Researcher: The target is a Vibrio DUF3630 family protein: MTSPCIVTMDLHRYLAEQERLDSVLDALDSITKEVTEDLLHYNEVRIGSQRWAFDDVLSVAFETEEFCDICKALAQSTTEPERFLAQRTRYQYMIEAAAEALASTLAERIFHLRKHGGYYHD

The starting nanobody is: EVQLVESGGGLVQPGGSLRLSCAASGFPFSFFYMSWVRQAPGKGLEWIGRINKGGSTLYNPSLQSLVTISRDNSKNTLYLQMNSLRAEDTATYYCARGPGRLLLRGYWGQGTTVTVSS

In silico complex, binder last:
């Protein structure tokens, strides 16, 4: 055990910083969850004068070759139910991942506009 | 299927350095903020920091002098560099998808154990 006296003398500051950090992380998680659900349900998300919608989720997904391949495979498998279902599952997974990725970016912007403190900013 | 595999843990002497890696697969790694968290024996989870998709980092203030997070999107790999290690840094270290520790659909790897002992 290293220097318990030094750790004790700084304990109140350490605990206050950890509580502030936890509050920031909880806020980001909550905002990310809500924005993800809004995007996947085709709702608009507003940040000031900017608006974001499902079309933006698609734009994120199409930045990958994997999503392009999924869309091609869906087109090629429309007459084979098992293959179509497998590709549809991949499609849904990619859309949900793209929505979450976009939502994480928007959540940080929302948090920064509220200016909660100096522990979380880009 | 999302997979995160941490590696690089082991025994290191106090004052030493160690670099941990996290190999990611099954999701578009370059889209995501990534995080490191750790859990010391008998303790709760401690958030170490996160890196956004452009490489900008944010750290737990109590750890920021000891750690550096980086990523290589071409290799789908997240890194944690730790320096000046102390006995209290003994923990299992996890990488996680997302900027926080509580994302609804975030995945955690199996962890890699770092033991700091003389």
């Amino acid at each position: 055990m290293t220097s318990p006296c030094i750790v004790t003398m700084d304990l109140h500051r350490y605990l206050a910083e950890q509580e502030r950090l936890d509050s920031v992380l909880d806020a980001l998680d909550s905002i990310t969850k809500e924005v993800t659900e809004d995007l996947l349900h085709y709702n608009e998300v507003r940040i000031g004068s900017q608006r974001w919608a499902f079309d933006d989720v698609l734009s994120v997904a199409f930045e990958t070759e994997e999503f392009c391949d999924i869309c091609k495979a869906l087109a090629q498998s429309t007459t084979e139910p098992e293959r179509f279902l497998a590709q549809r599952t991949r499609y849904q997974y990619m859309i949900e991942a793209a929505a979450e990725a976009l939502a994480s970016t928007l959540a940080e912007r929302i948090f920064h506009l509220r200016k909660h403190g100096g522990y979380y900013h880009d | 299927e999302v997979q995160l595999v941490e590696s690089g843990g082991g025994l290191v002497q106090p004052g030493g350095s160690l670099r941990l890696s996290c190999a990611a697969s099954g999701f578009p790694f370059s889209f995501f903020y990534m995080s490191w968290v750790r859990q010391a024996p008998g303790k709760g989870l401690e958030w170490i920091g996160r890196i956004n998709k452009g490489g900008s980092t944010l750290y737990n203030p109590s750890l920021q002098s000891l750690v550096t997070i980086s990523r290589d999107n071409s290799k789908n790999t997240l890194y944690l560099q730790m320096n000046s290690l102390r006995a209290e840094d003994t923990a299992t270290y996890y990488c996680a998808r997302g900027p926080g520790r509580l994302l609804l659909r975030g995945y955690w790897g199996q962890g890699t154990t770092v033991t700091v002992s003389s």

How does it sit?

Modeller: Every structure and binding effect here is computed, not measured. Numbering is sequential along each chain. The binder's CDR1 covers a largely nonpolar target patch around Val60, Met94 and Ala101. Arginines in CDR2 and CDR3 pair with target carboxylates, while framework Trp47 rests against target Leu21 and Leu25.

Researcher: What do the binder mutations P99H and L103R do?

Modeller: In CDR3, Pro99 touches target Ser104, and Leu103 grazes Glu100. Predicted affinity increases, making this mutant the parent. His99 reaches target Leu28 and Glu108 and hydrogen-bonds to Ser104's backbone. Arg103 makes little contact, so histidine's fuller fit is the likelier cause.

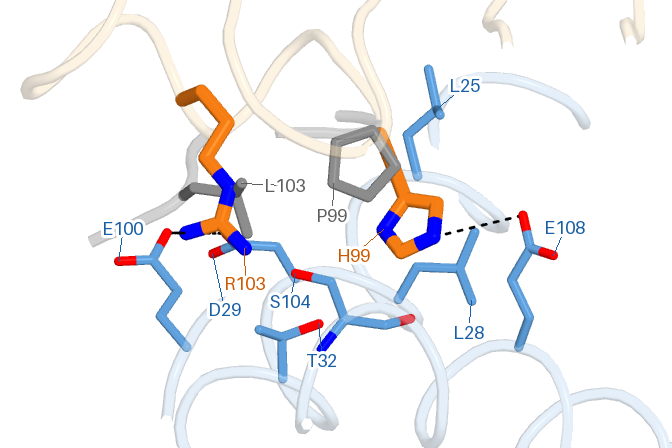
P99H and L103R near target Leu28, Asp29, Ser104 and Glu108, with old side chains gray, new ones orange and target residues blue. The close-ups each come from a single predicted structure, whose polar contacts are dashed; the text follows the consensus of the predictions, so the two can differ.

Researcher: And F32Y with R103K?

Modeller: CDR1's Phe32 lies against target Ala97, Glu100 and Ala101; Arg103 brushes Asp29. This is a poorer predicted binder. Tyr32 makes only glancing contact, as does Lys103 with target Asp26. The added hydroxyl may suit the alanine surface badly.

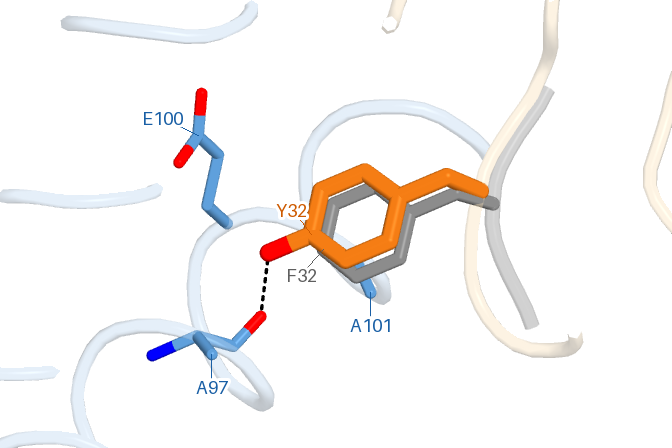
F32Y beside target Ala97, Glu100 and Ala101.

Researcher: What about K53R and L102R?

Modeller: CDR2's Lys53 has no steady partner, and CDR3's Leu102 touches target Asp29. Predicted affinity hardly moves, so the parent stays. Arg53 forms a salt bridge with target Glu63, but Arg102 disengages and binder Arg97 loses its bridge to Glu100. Gains and losses may cancel.

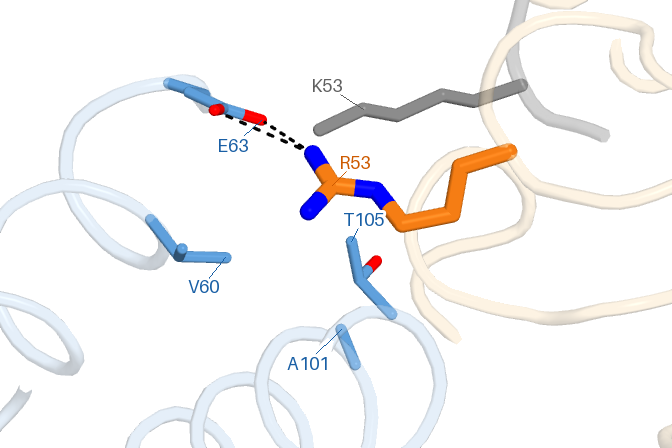
K53R near target Val60, Glu63 and Ala101.

Researcher: Y33D with R101I?

Modeller: CDR1's Tyr33 hydrogen-bonds to target Glu108, while CDR3's Arg101 pairs with Asp22 and touches Leu25. Predicted affinity decreases sharply, and the binder cannot be placed reliably. Adding an acid and removing a base probably both work against this acidic surface.

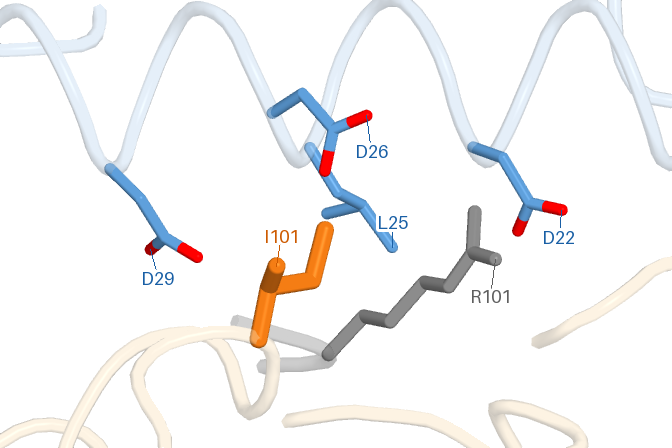
R101I near target Asp22, Leu25 and Asp26.

Researcher: How do G26K and R103Y fare?

Modeller: CDR1's Gly26 hydrogen-bonds through its backbone to target Tyr93, and Arg103 skims Asp29. Predicted binding is about the same, and neither mutation is kept. Lys26 preserves the backbone bond and Tyr103 finds no lasting partner, suggesting these side chains contribute little.

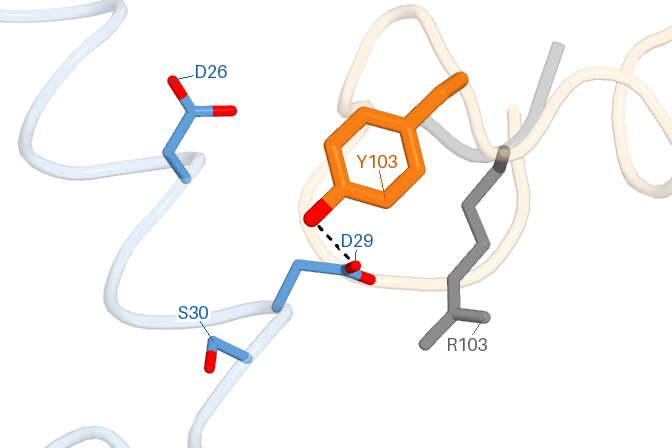
R103Y near target Asp26, Asp29 and Ser30, with the parent overlaid on the mutant's pose.

Researcher: F32H and R50F?

Modeller: Phe32 covers target Ala97, Glu100 and Ala101; CDR2's Arg50 bridges to Glu108. The mutant is a far poorer predicted binder, with no dependable placement. Losing a charge pair and making a nonpolar contact more polar could both contribute.

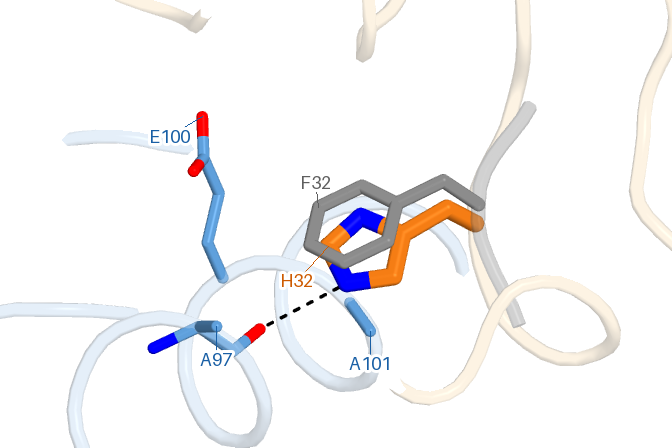
F32H beside target Ala97, Glu100 and Ala101.

Researcher: What happens with R97H and L102T?

Modeller: In CDR3, Arg97 pairs with target Glu100, and Leu102 leans on Asp29. Predicted affinity decreases. Thr102 gains a hydrogen bond to that aspartate, but His97 scarcely reaches the glutamate. Shorter and mostly neutral, histidine probably cannot replace the salt bridge.

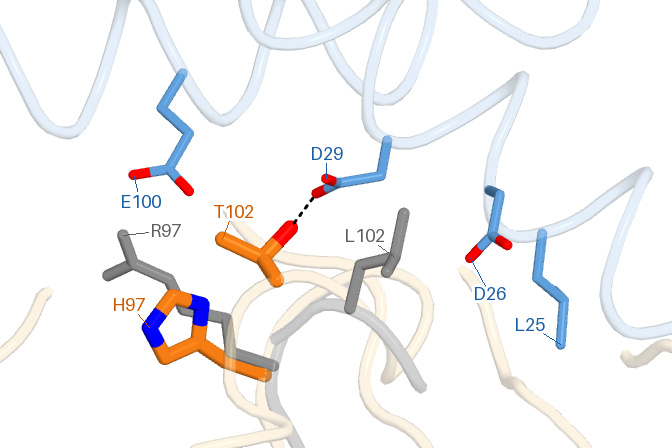
R97H and L102T with target Asp29 and Glu100.

Researcher: And H99R with R103Y?

Modeller: His99 fits against target Leu28, Ser104 and Glu108, while Arg103 grazes Asp29. There is a large decrease in predicted affinity, and the pose is uncertain. Since R103Y is tolerated alongside G26K, suspicion falls on Arg99, perhaps too long for this site.

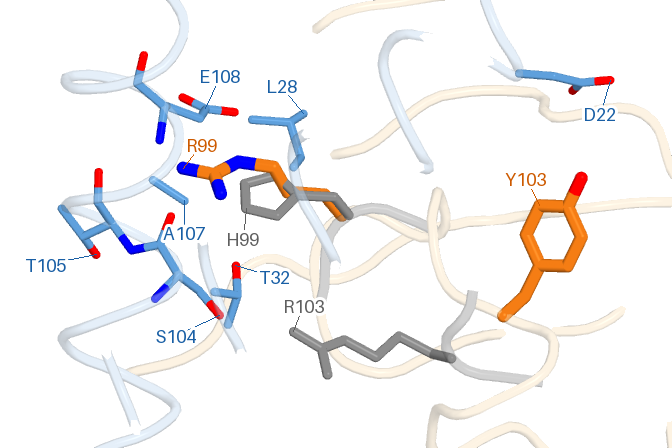
H99R and R103Y overlaid on the parent's pose, near target Leu28, Ser104 and Glu108.

Researcher: F31L plus H99A?

Modeller: CDR1's Phe31 contacts target Val60, Glu63, Thr64 and Ala101; His99 bonds to Ser104's backbone. The pair gives a poorer predicted binder. Leu31 misses target Ala101, and Ala99 loses histidine's contacts, only brushing target Leu25. The smaller side chains probably leave space unfilled.

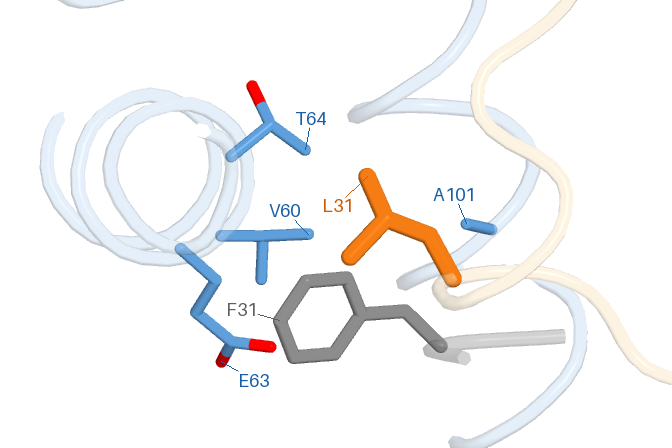
F31L beside target Val60, Glu63, Thr64 and Ala101.

Researcher: What of G26K with L102P?

Modeller: Gly26 bonds to target Tyr93, and Leu102 meets Asp29. Predicted affinity is essentially unchanged, and the parent stands. The backbone bond survives, while Pro102 makes no steady contact, so leucine's contact appears dispensable.

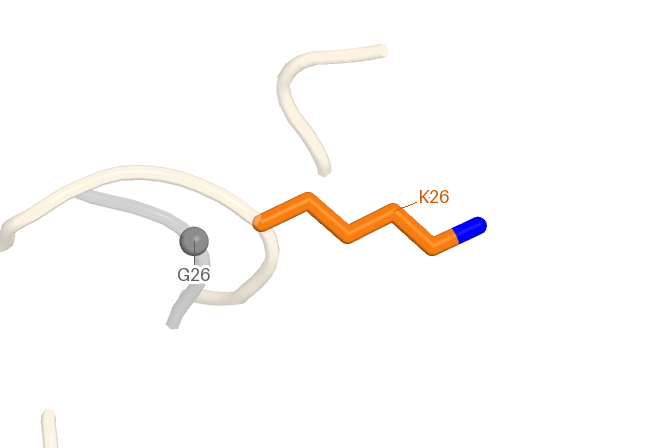
G26K, with no target residue close enough to draw.

Researcher: F31Y and R103F?

Modeller: Phe31 occupies the target patch around Val60, and Arg103 lightly touches Asp29. Predicted affinity decreases steeply, leaving no trustworthy pose. Position 103 accepts an aromatic in another mutant, so the cost of burying Tyr31's hydroxyl is the likelier explanation.

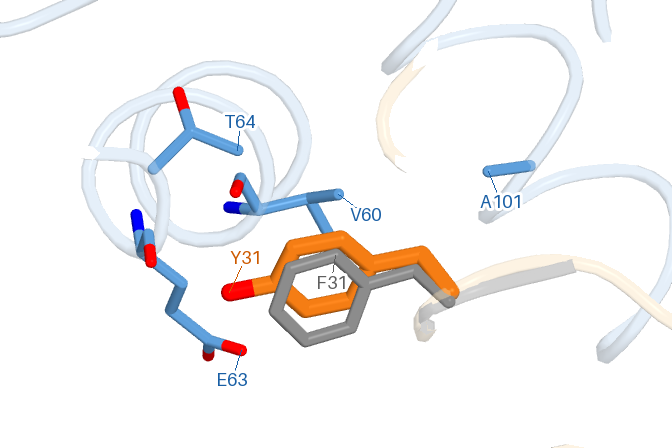
F31Y overlaid on the parent's pose, near target Val60, Glu63, Thr64 and Ala101.

Researcher: How about P28L with F31K?

Modeller: CDR1's Pro28 touches target Ala97, and Phe31 lies against Val60 and its neighbours. This is a much poorer predicted binder, whose position is unresolved. Lysine would bring charge into a largely nonpolar site, and losing proline may loosen the loop.

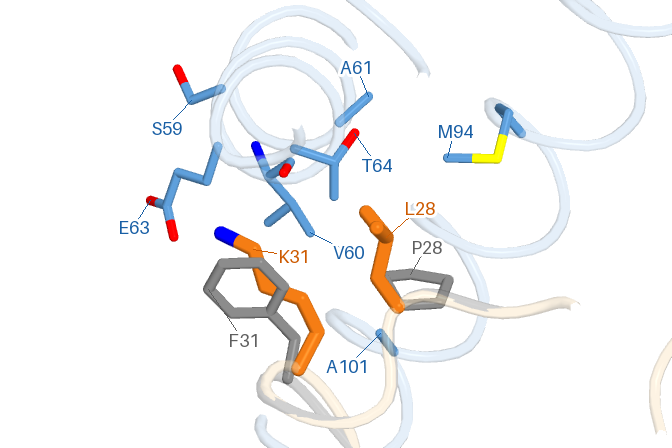
P28L and F31K overlaid on the parent's pose, near target Val60, Thr64 and Met94.

Researcher: Y33F with K53R?

Modeller: Tyr33 touches target Thr105 and hydrogen-bonds to Glu108; Lys53 lacks a stable contact. Predicted affinity increases, and both mutations enter the parent. Phe33 gives up the hydrogen bond but lies against target Ser104, Thr105 and Glu108. Arg53 bridges to target Glu63, and binder Arg101 gains a bridge to Asp29. Packing and charge pairing may both help.

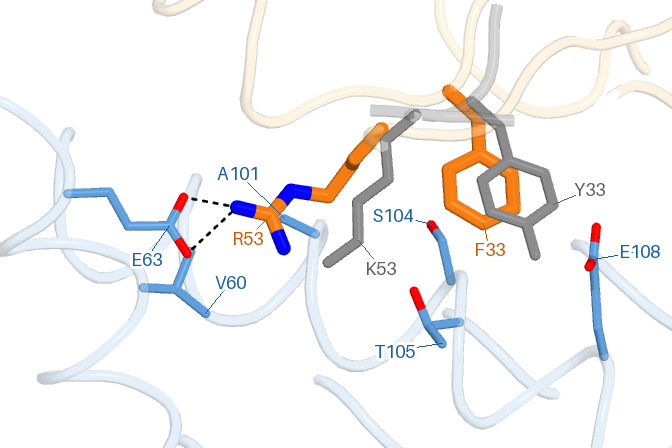
Y33F and K53R near target Glu63, Ser104, Thr105 and Glu108.

Researcher: What do P28A and R103Q do?

Modeller: Pro28 now rests against target Tyr93, Met94 and Ala97, while Arg103 skims Asp26. Predicted affinity decreases greatly. Ala28 trades that packing for a backbone hydrogen bond to target Tyr93, Gln103 has no steady partner, and binder Arg101 loses its Asp29 bridge. Proline's shape and rigidity probably matter, though no mutant isolates them.

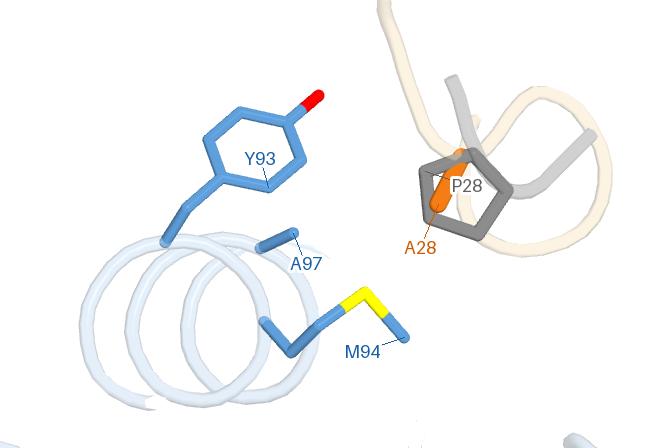
P28A beside target Tyr93, Met94 and Ala97.

Researcher: And F31L with the reversion F33Y?

Modeller: Phe31 now spreads across the target from Val60 and Thr64 to Met94 and Ala101; Phe33 covers Ser104, Thr105 and Glu108. Predicted affinity stays roughly level, so the parent is retained. Leu31 covers less, while Tyr33 regains its bond to target Glu108 and framework Glu46 its bond to target Tyr14, possibly compensating.

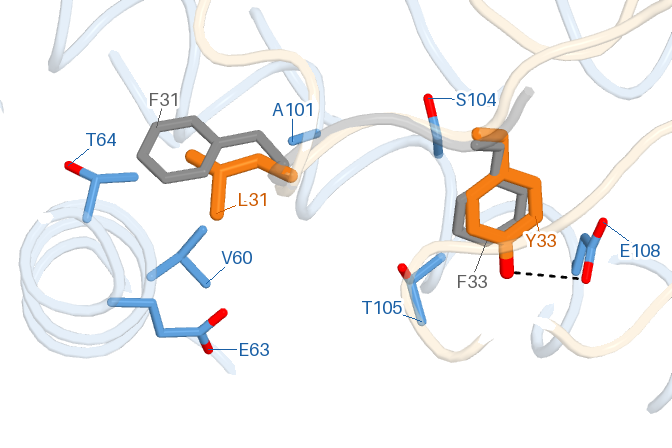
F31L and F33Y near target Val60, Thr64, Thr105 and Glu108.

Researcher: F31I with F32L?

Modeller: Phe31 fills that same broad patch, and Phe32 touches target Ala97 and Glu100. This mutant is a better predicted binder and becomes the parent. Ile31 contacts target Val60, Thr64, Ala98 and Ala101; Leu32 meets Glu100 and Ala101. Binder Phe27 and Arg53 gain contacts with target Tyr93 and Val60, respectively. Smaller aliphatic side chains may let the loop settle better.

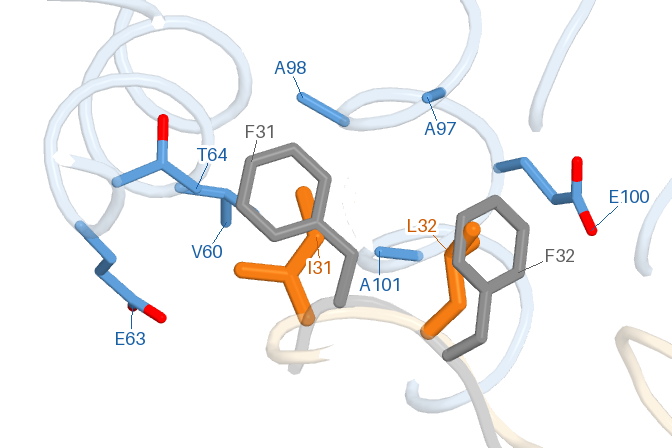
F31I and F32L near target Val60, Thr64, Ala98, Glu100 and Ala101.

Researcher: Which design is best overall?

Modeller: That one, a far better predicted binder than the start, carrying F31I, F32L, Y33F, K53R, P99H and L103R: EVQLVESGGGLVQPGGSLRLSCAASGFPFSILFMSWVRQAPGKGLEWIGRINRGGSTLYNPSLQSLVTISRDNSKNTLYLQMNSLRAEDTATYYCARGHGRLRLRGYWGQGTTVTVSS

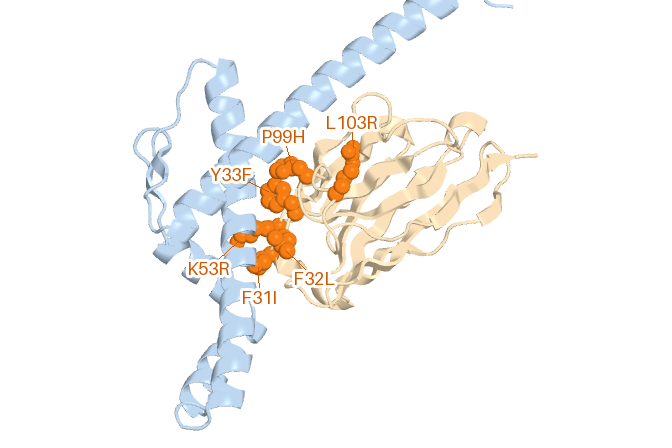
The final complex, with the target pale blue, the binder pale orange and side chains differing from the start as orange spheres.

Researcher: What does this target want from a binder?

Modeller: The mutations come in pairs, so individual roles are inferred. The predictions favor a nonpolar CDR1, with Pro28, Ile31, Leu32 and Phe33 against the target's helices, and histidine at binder position 99. Around these, they favor binder arginines facing target acids: Arg50 with Glu108, Arg53 with Glu63, Arg97 with Glu100, and Arg101 with Asp22 and Asp26. Binder positions 26, 102 and 103 appear more permissive. The predictions disfavor polar or charged groups at 31 and 32, an acid at 33, replacing Pro28, arginine or alanine at 99, and giving up those salt bridges.